# Side-chain replacements in a nanobody against ribosomal protein L9

The target is 50S ribosomal protein L9 from Mycoplasmoides.

Target sequence: MKVFLLEDVVKVGKKHQVVEVKDGFAKNFLFAKKLALIYSEKNKSKIDKILLNVLTKRDEDLLALNLLKQTLDKLQLVFYLKYNETNHKEYHRISHHHIIKELKEKHQLELSKYAFKDRQTFGIGAHQVKIYLTKDVVATLNFTVQASK

Starting nanobody, numbered sequentially along the chain: QVQLQESGGGLVQAGGSLRLSCATSTHILDRYEMAWFRQAPGKEREFVAVLNSKFGITDYANSVKNRFTISRDNAKNTVYLQMNSLKPEDTAVYYCAARRRISFSRRAEKYDNWGQGTQVTVSS

Folding the sequences together gives this model.
């Protein structure tokens, strides 16, 4: 029989997929544990409402991500490094970890370490870094690194 | 802990206006993302509006856009929801919510701090 999955089911399918399964498996496992609905005309309206709700929530999540992108795109951060006057080199460089920490502590913006591609560090100067909120929603963060006393 | 208390609900005729208030327990509005949600009987809690005042960004559910306005008064530690052109479909319990981390999320499960709610009833 065809069933509409309400949850991910290992080796059967993903949440909200329509799959073909044996009747005994559907009745004794999937329906008993409330993991699927019969894919039928009687359930069509209910299934259509579930799918519409999924699409609506996906669109809302995308809007939220675009607002977060706009927020990040407008930021101008400043970092300070100690400078070695003897050899004209920085004592250390700014990394993605420093950026994540600054955003979290001073701007209430929490980013995953996986939002940054390419391992980069930044010396004194003006920089841009891309922040991948998703594969398709990418912010550009502007910052400067300055010498401190 | 953030404590939130809604007020200003009541009965109003269709086409009328109400202003809801959400008093907060501390001077936190610059550090928290504030939102309004509503819940009609037998329905899920629904996003209404979100405010992040640090970045000057607001967002609204499509069903209330151009009719409702979220705002704040930092001196009074209060968030407002101005509701104009009210419809019977706006009848619900309205909840104030807060979260520490900015996301602009419309999902109720992303909010950790909730008020008790205030009833809004719009008669036809």
């Amino acid at each position: 029989m065809k069933v509409f999955l309400l949850e991910d089911v290992v080796k059967v399918g993903k949440k909200h997929q329509v799959v073909e399964v044996k009747d005994g498996f559907a009745k004794n496992f999937l329906f008993a544990k409330k993991l699927a609905l019969i894919y039928s005309e009687k359930n069509k309206s209910k299934i259509d409402k579930i799918l519409l709700n999924v699409l609506t929530k996906r669109d809302e999540d995308l809007l939220a991500l675009n607002l977060l992108k706009q927020t990040l795109d407008k930021l101008q951060l400043v970092f300070y490094l100690k400078y070695n006057e003897t050899n004209h080199k920085e004592y250390h460089r700014i990394s993605h970890h420093h950026i994540i920490k600054e955003l979290k502590e001073k701007h209430q913006l929490e980013l995953s370490k996986y939002a940054f591609k390419d391992r980069q560090t930044f010396g004194i100067g003006a920089h841009q870094v891309k922040i991948y909120l998703t594969k398709d929603v990418v912010a550009t963060l502007n910052f400067t690194v300055q010498a401190s006393k | 802990q953030v404590q939130l208390q809604e007020s200003g609900g009541g009965l109003v005729q269709a086409g009328g206006s109400l202003r809801l208030s959400c008093a907060t327990s501390t001077h936190i509005l610059d550090r928290y993302e504030m939102a309004w949600f509503r819940q009609a009987p037998g329905k899920e809690r629904e996003f209404v509006a979100v405010l992040n005042s640090k970045f000057g960004i607001t967002d609204y559910a499509n069903s209330v856009k151009n009719r409702f306005t979220i705002s704040r008064d930092n001196a009074k530690n209060t968030v407002y929801l101005q509701m104009n052109s009210l419809k019977p479909e706006d009848t619900a319990v309205y909840y104030c919510a807060a979260r520490r981390r900015i996301s602009f999320s419309r999902r109720a499960e992303k909010y950790d701090n909730w008020g008790q709610g205030t009833q809004v009833t719009v008669s036809s």

Nothing here comes from an experiment: the structures and the effects on binding are all computational predictions.

## The CDR3 loop and its neighbours

The first step changes the nanobody's Arg100 to Tyr, and predicted binding is essentially unchanged. Arginine at this CDR3 position only grazes target Gln108, whereas tyrosine rests against it. Elsewhere, binder Arg107 gains contact with target Lys57, while binder Arg106 loses its salt bridge to target Glu60. These shifts may offset one another. The starting design remains the baseline, the best design so far, on which each new step is made.

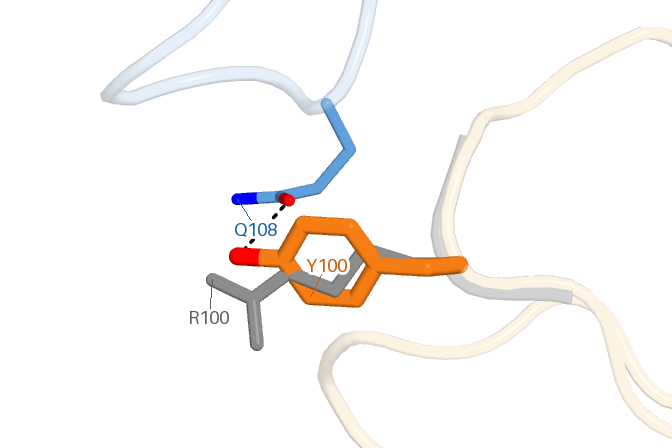
Arg100 to Tyr beside target Gln108, with the old side chain in gray, the new one in orange and the target in blue. Each close-up shows one of several predicted models, with close polar atoms joined by dashes; some don't hold up in repeat predictions, and the text doesn't count them.

Next come Ile57 to Met in CDR2 and Arg107 to Asn in CDR3, which together reduce predicted binding sharply. Ile57 lies at the fringe of target Leu67 and Thr71, while Arg107 forms a salt bridge with target Asp61. The variant has no reliable placement, so its contacts are unknown. A short, neutral asparagine cannot reproduce the charge pair, which is a plausible cause, though methionine may contribute. Neither is kept.

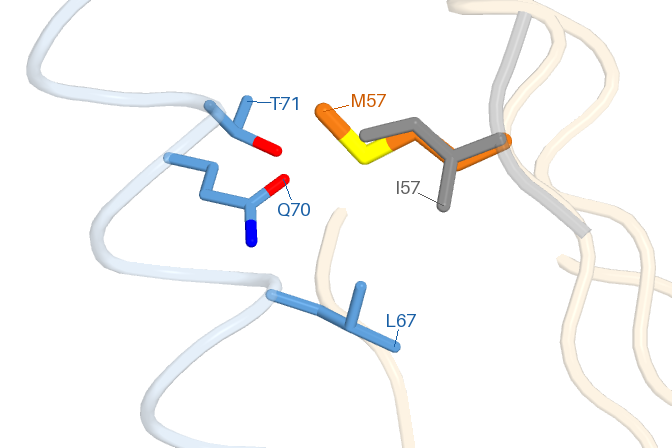
Ile57 to Met, overlaid on the baseline pose, with target Leu67, Gln70 and Thr71.

Changing binder Ile102 to Pro gives a large predicted loss. Isoleucine sits against target Gln108 and Leu109, and its backbone hydrogen bonds to the backbone of Gln108. Proline lacks an amide hydrogen and restricts the shape of a loop, so it may disrupt that pairing. No dependable complex emerges, and isoleucine stays.

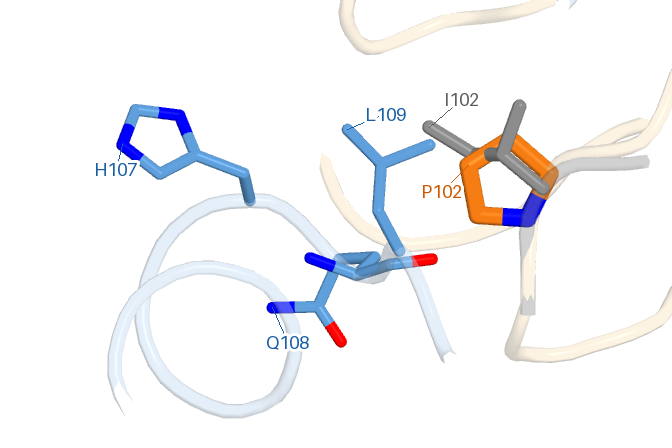
Ile102 to Pro, overlaid on the baseline pose, with target His107, Gln108 and Leu109.

With binder Phe104 to Gly, predicted binding is greatly reduced. The phenyl ring covers a hydrophobic patch on a target helix, made of Ala64, Leu67 and Leu68. Glycine offers nothing to cover that patch and also makes CDR3 more flexible. Either effect could explain why the variant cannot be placed with confidence.

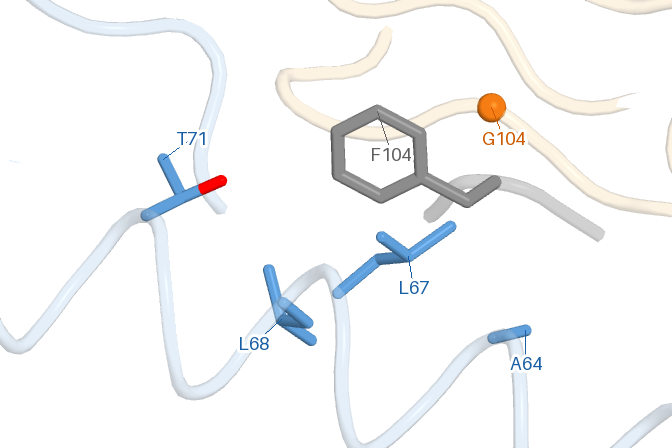
Phe104 to Gly, overlaid on the baseline pose, with target Ala64, Leu67, Leu68 and Thr71.

Binder Arg107 to Lys produces a large predicted loss. The positive charge facing target Asp61 is preserved, yet the binding geometry becomes uncertain. Charge alone is apparently insufficient: arginine reaches farther, and its flat guanidinium group can engage both oxygens of a carboxylate.

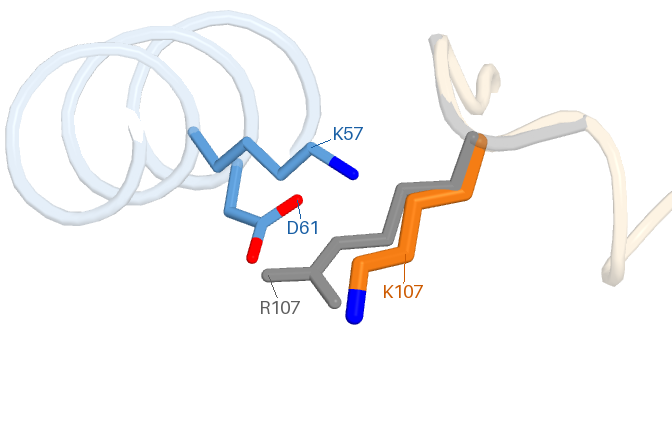
Arg107 to Lys, overlaid on the baseline pose, with target Lys57 and Asp61.

Pairing Ile57 to Val with Phe104 to Trp in the binder strongly reduces predicted binding. Valine trims a peripheral side chain, while tryptophan enlarges the ring that meets target Ala64, Leu67 and Leu68. The indole may be too bulky for that patch, but with two replacements and no trustworthy pose, the cause remains open.

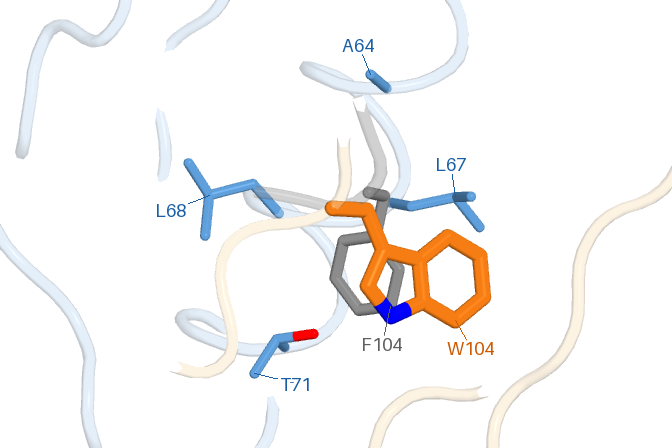
Phe104 to Trp, overlaid on the baseline pose, with target Ala64, Leu67, Leu68 and Thr71.

The next step takes binder Ser105 to Arg, and the predicted loss is large. Serine makes only glancing contact with target Ala64, and the arginine variant has no well-defined bound position. A long, charged side chain may be hard to accommodate here, directly before two other arginines.

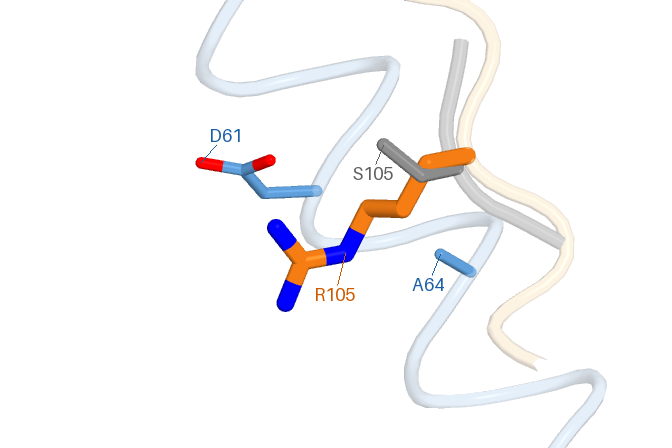
Ser105 to Arg, with target Asp61 and Ala64.

On the other side of Phe104, binder Ser103 to Lys also reduces predicted binding severely. This serine likewise only brushes target Ala64, and the variant cannot be positioned reliably. So slight a contact does not explain the result, although the serine could matter for loop shape. Both serines stay.

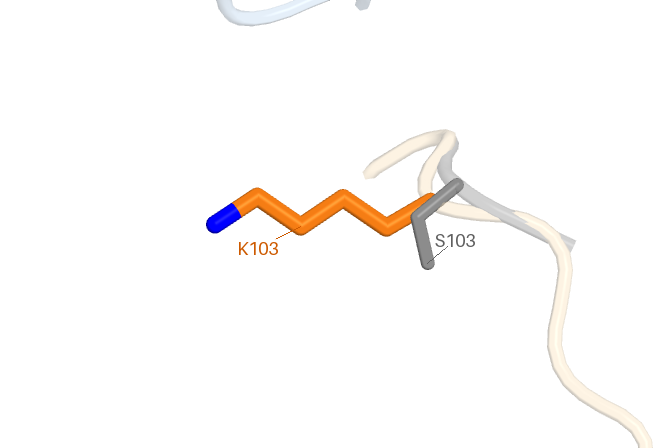
Ser103 to Lys, with no target residue near enough to be drawn.

## Around the target's Lys104 to Glu110 segment

In CDR1, Arg31 to Lys leaves predicted binding about where it was. Both side chains are long and positive, and both only skim target Gln108. There seems to be little specific interaction to lose or improve, and the baseline keeps arginine.

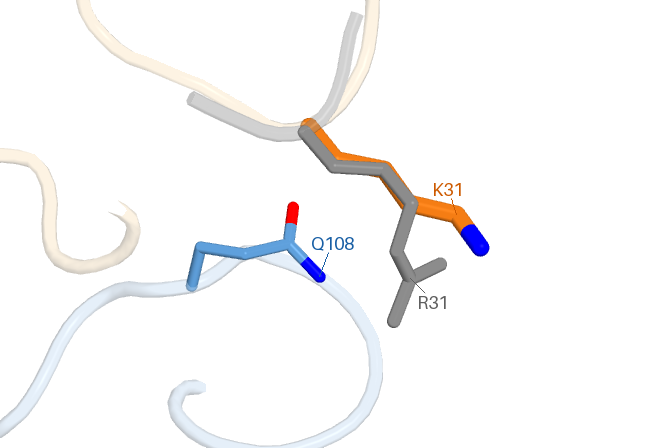
Arg31 to Lys beside target Gln108.

Back in CDR3, Arg101 to Asn brings a large predicted loss. Arginine has a mixed role here: it forms a salt bridge with target Glu110, but also lies against target Lys104, close to a like charge. Asparagine would remove that repulsion, along with the salt bridge and probably much of the packing surface. The variant yields no credible bound arrangement.

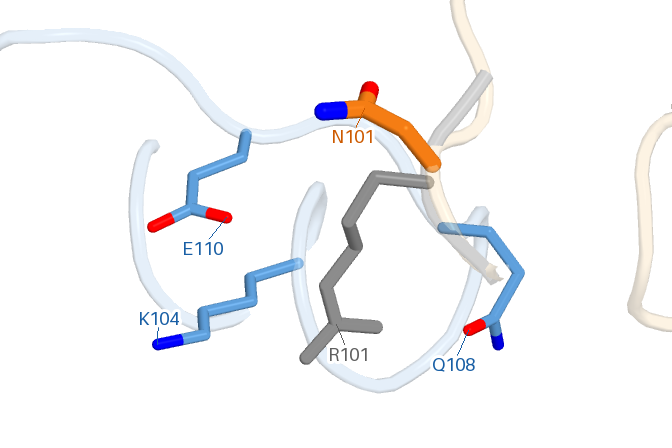
Arg101 to Asn, overlaid on the baseline pose, with target Lys104, Gln108 and Glu110.

Binder Arg100 to Ser makes no appreciable difference to predicted binding. Serine, like arginine, hardly reaches target Gln108. Binder Phe55 picks up contact with target His107, and binder Arg106 again loses its salt bridge to Glu60. Since arginine, tyrosine and serine fare alike, position 100 appears permissive. The baseline is still the starting design.

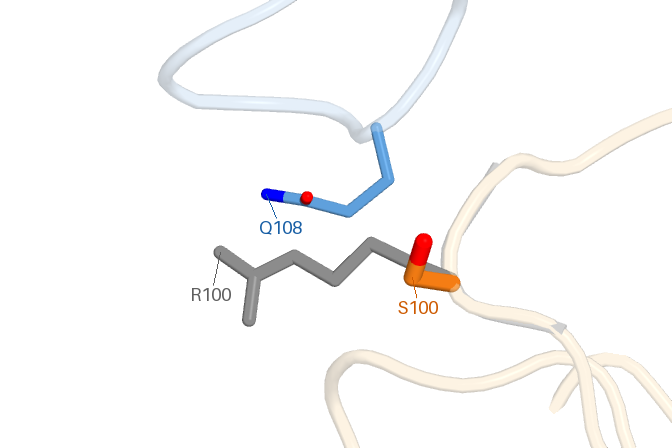
Arg100 to Ser beside target Gln108.

In CDR2, Phe55 to His improves predicted binding. Phenylalanine makes nonpolar contact with target Thr71, Leu75 and Leu109. Histidine keeps Thr71, trades the leucines for target His107, and hydrogen bonds to the His107 backbone. A ring that can both pack and donate a hydrogen bond seems to suit this partly polar site.

Binder Arg31 also gains a backbone hydrogen bond to target Gln108, while the salt bridge from binder Arg106 to Glu60 disappears. The His55 design becomes the baseline.

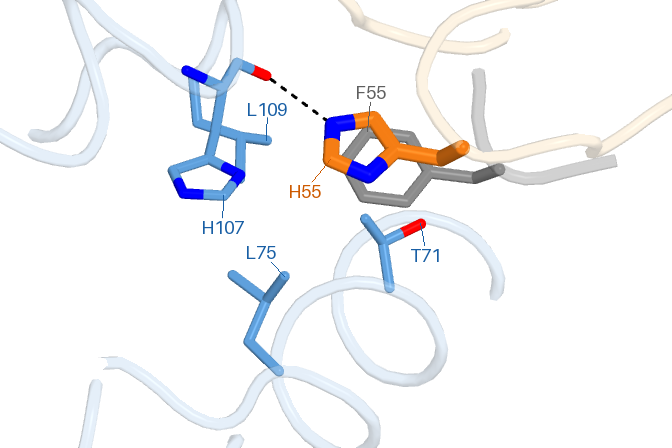
Phe55 to His, with target Thr71, Leu75, His107 and Leu109.

Two CDR3 replacements, Arg99 to Asn and Arg101 to Trp, together give a predicted gain. Position 99 has no persistent target contact before or after. At 101, tryptophan gives up the salt bridge but still lies against target Lys104 and Glu110, and now meets Gln108 too. Binder Ile57 loses a contact with target Thr71.

A broad, neutral ring plausibly relieves the repulsion from Lys104 while supplying surface that asparagine at 101 could not. Asn99 might also help through loop shape or overall charge, so the credit belongs to the pair. Both enter the baseline.

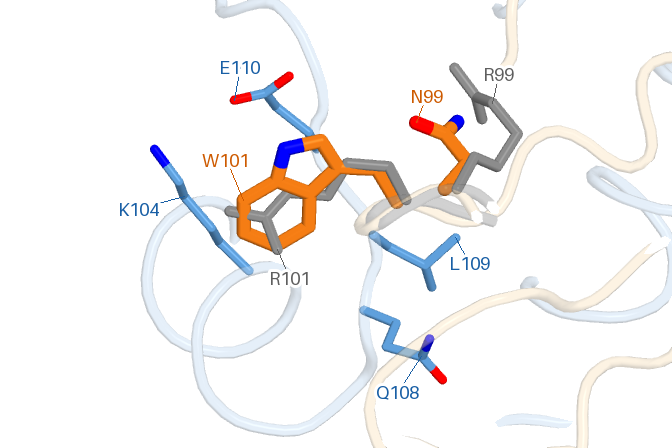
Arg101 to Trp and Arg99 to Asn, with target Lys104, Gln108, Leu109 and Glu110.

Combining Trp101 to Tyr with Arg106 to Glu in the binder reduces predicted binding steeply. Tyrosine offers a smaller ring to target Lys104, Gln108 and Glu110. Arg106 still leans on target Glu60 in the baseline, so glutamate there would bring two negative charges together. That repulsion is a reasonable suspect, but the variant's placement is uncertain and neither replacement is tested alone. Both are dropped.

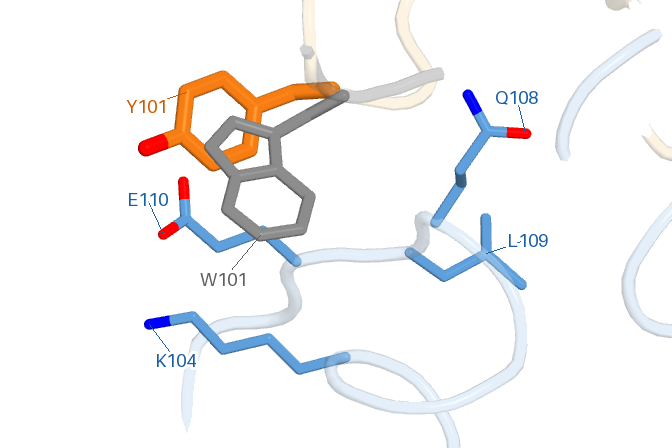
Trp101 to Tyr, overlaid on the baseline pose, with target Lys104, Gln108, Leu109 and Glu110.

A step from binder Ile102 to Tyr gives a large predicted loss. Tyrosine keeps the backbone pairing with target Gln108 and the contact with Gln108 and Leu109. The differences lie in the other loops: binder Arg31 and Asn52 lose their hydrogen bonds to Gln108, and His55 loses its bond to the target His107 backbone. The bulkier side chain may push these neighbours out of alignment.

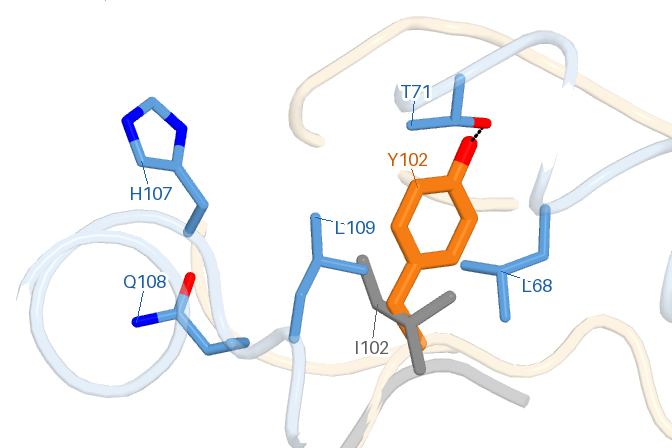
Ile102 to Tyr, with target Leu68, Thr71, His107, Gln108 and Leu109.

With Lys54 to Glu in CDR2, predicted binding is reduced, though less drastically. Lysine donates a hydrogen bond to the backbone of target Lys106. Glutamate cannot donate one, and remains only loosely near Lys106, His107 and Gln108. The bonds from binder Asn52 to Gln108 and from His55 to His107 also vanish. An acid near a target lysine can look attractive, but the partner here is the backbone, which appears to need a donor. Lys54 stays.

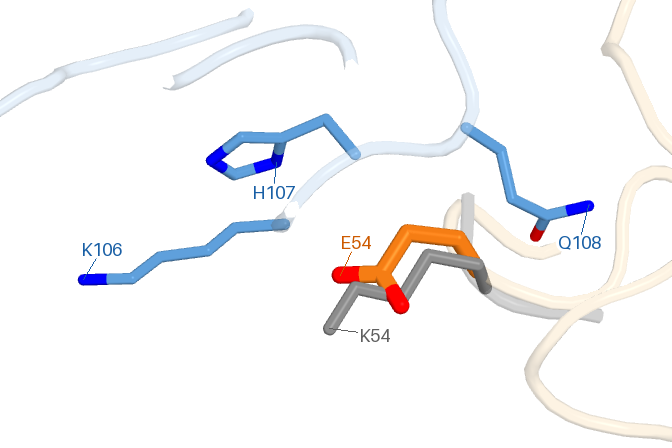
Lys54 to Glu, with target Lys106, His107 and Gln108.

## CDR3 at target Asp61 and Gln108

Binder Arg107 to Lys, now made on the baseline carrying His55, Asn99 and Trp101, again causes a large predicted loss. This time the contacts can be read: lysine retains the salt bridge to target Asp61 but lacks arginine's close packing against it. That modest difference does not fully account for the size of the loss, though it supports the idea that shape matters as well as charge. Arginine is retained.

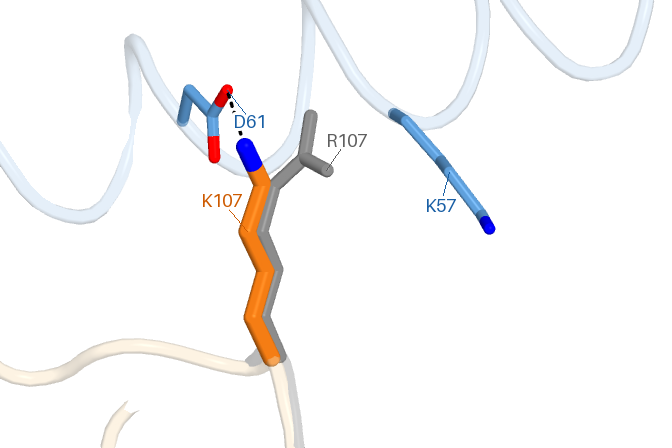
Arg107 to Lys, with target Lys57 and Asp61.

Changing binder Ile102 to Thr improves predicted binding. Threonine preserves the backbone pairing with target Gln108 and the contact with Leu109, and exchanges packing against Gln108 for a side-chain hydrogen bond to its backbone. Being branched like isoleucine but smaller, it probably adds this bond without tyrosine's crowding or proline's backbone constraint.

Binder Ile57 also settles against target Leu67. The predicted gain comes even though binder Arg31 and Asn52 lose their bonds to Gln108 and Arg107 loses its packing against Asp61, so those contacts alone are unlikely to explain the earlier losses. Thr102 is kept.

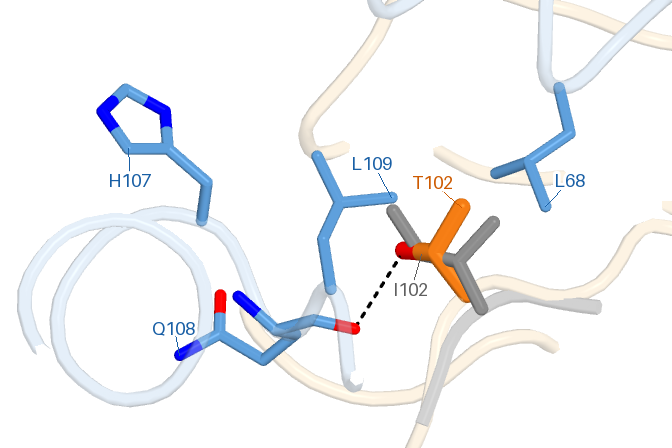
Ile102 to Thr, with target Leu68, His107, Gln108 and Leu109.

## The whole interface

The best design carries Phe55 to His, Arg99 to Asn, Arg101 to Trp and Ile102 to Thr. Its predicted binding is greatly improved over the start, with moderate confidence in the modelled interface.

Final sequence: QVQLQESGGGLVQAGGSLRLSCATSTHILDRYEMAWFRQAPGKEREFVAVLNSKHGITDYANSVKNRFTISRDNAKNTVYLQMNSLKPEDTAVYYCAANRWTSFSRRAEKYDNWGQGTQVTVSS

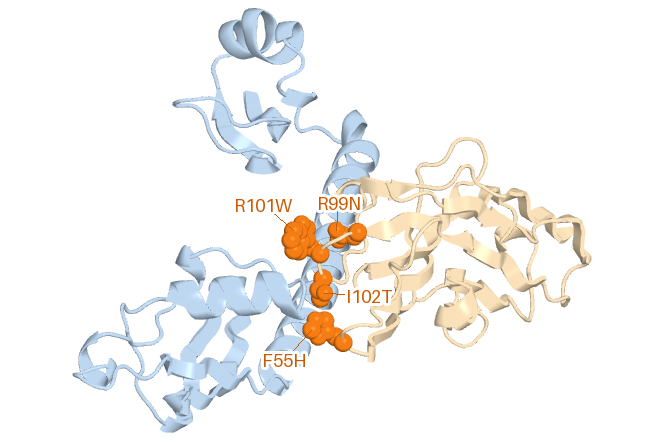
The final complex, with the target in pale blue, the binder in pale orange and the side chains that differ from the start as orange spheres.

Along target Lys106 to Gln108, the predictions favor side chains that hydrogen bond to the backbone: lysine at binder position 54, histidine at 55 and a compact threonine at 102. Beside them, they favor a broad, neutral Trp101 across target Lys104, Gln108 and Glu110, at least in combination with Asn99.

On the target helix, they favor binder Phe104 over Ala64, Leu67, Leu68 and Thr71, with Ile57 and Asp59 also meeting Leu67, and specifically arginine at 107 for Asp61. Binder Arg106 rests against Glu60, although that salt bridge appears dispensable. Position 100 accepts varied side chains, and 31 accepts lysine.

The predictions argue against glutamate at binder position 54, asparagine at 101, proline or tyrosine at 102, glycine at 104, lysine at 107, and long positive side chains in place of Ser103 and Ser105. Tryptophan at 104 and glutamate at 106 also deserve caution, though each is seen only alongside another replacement.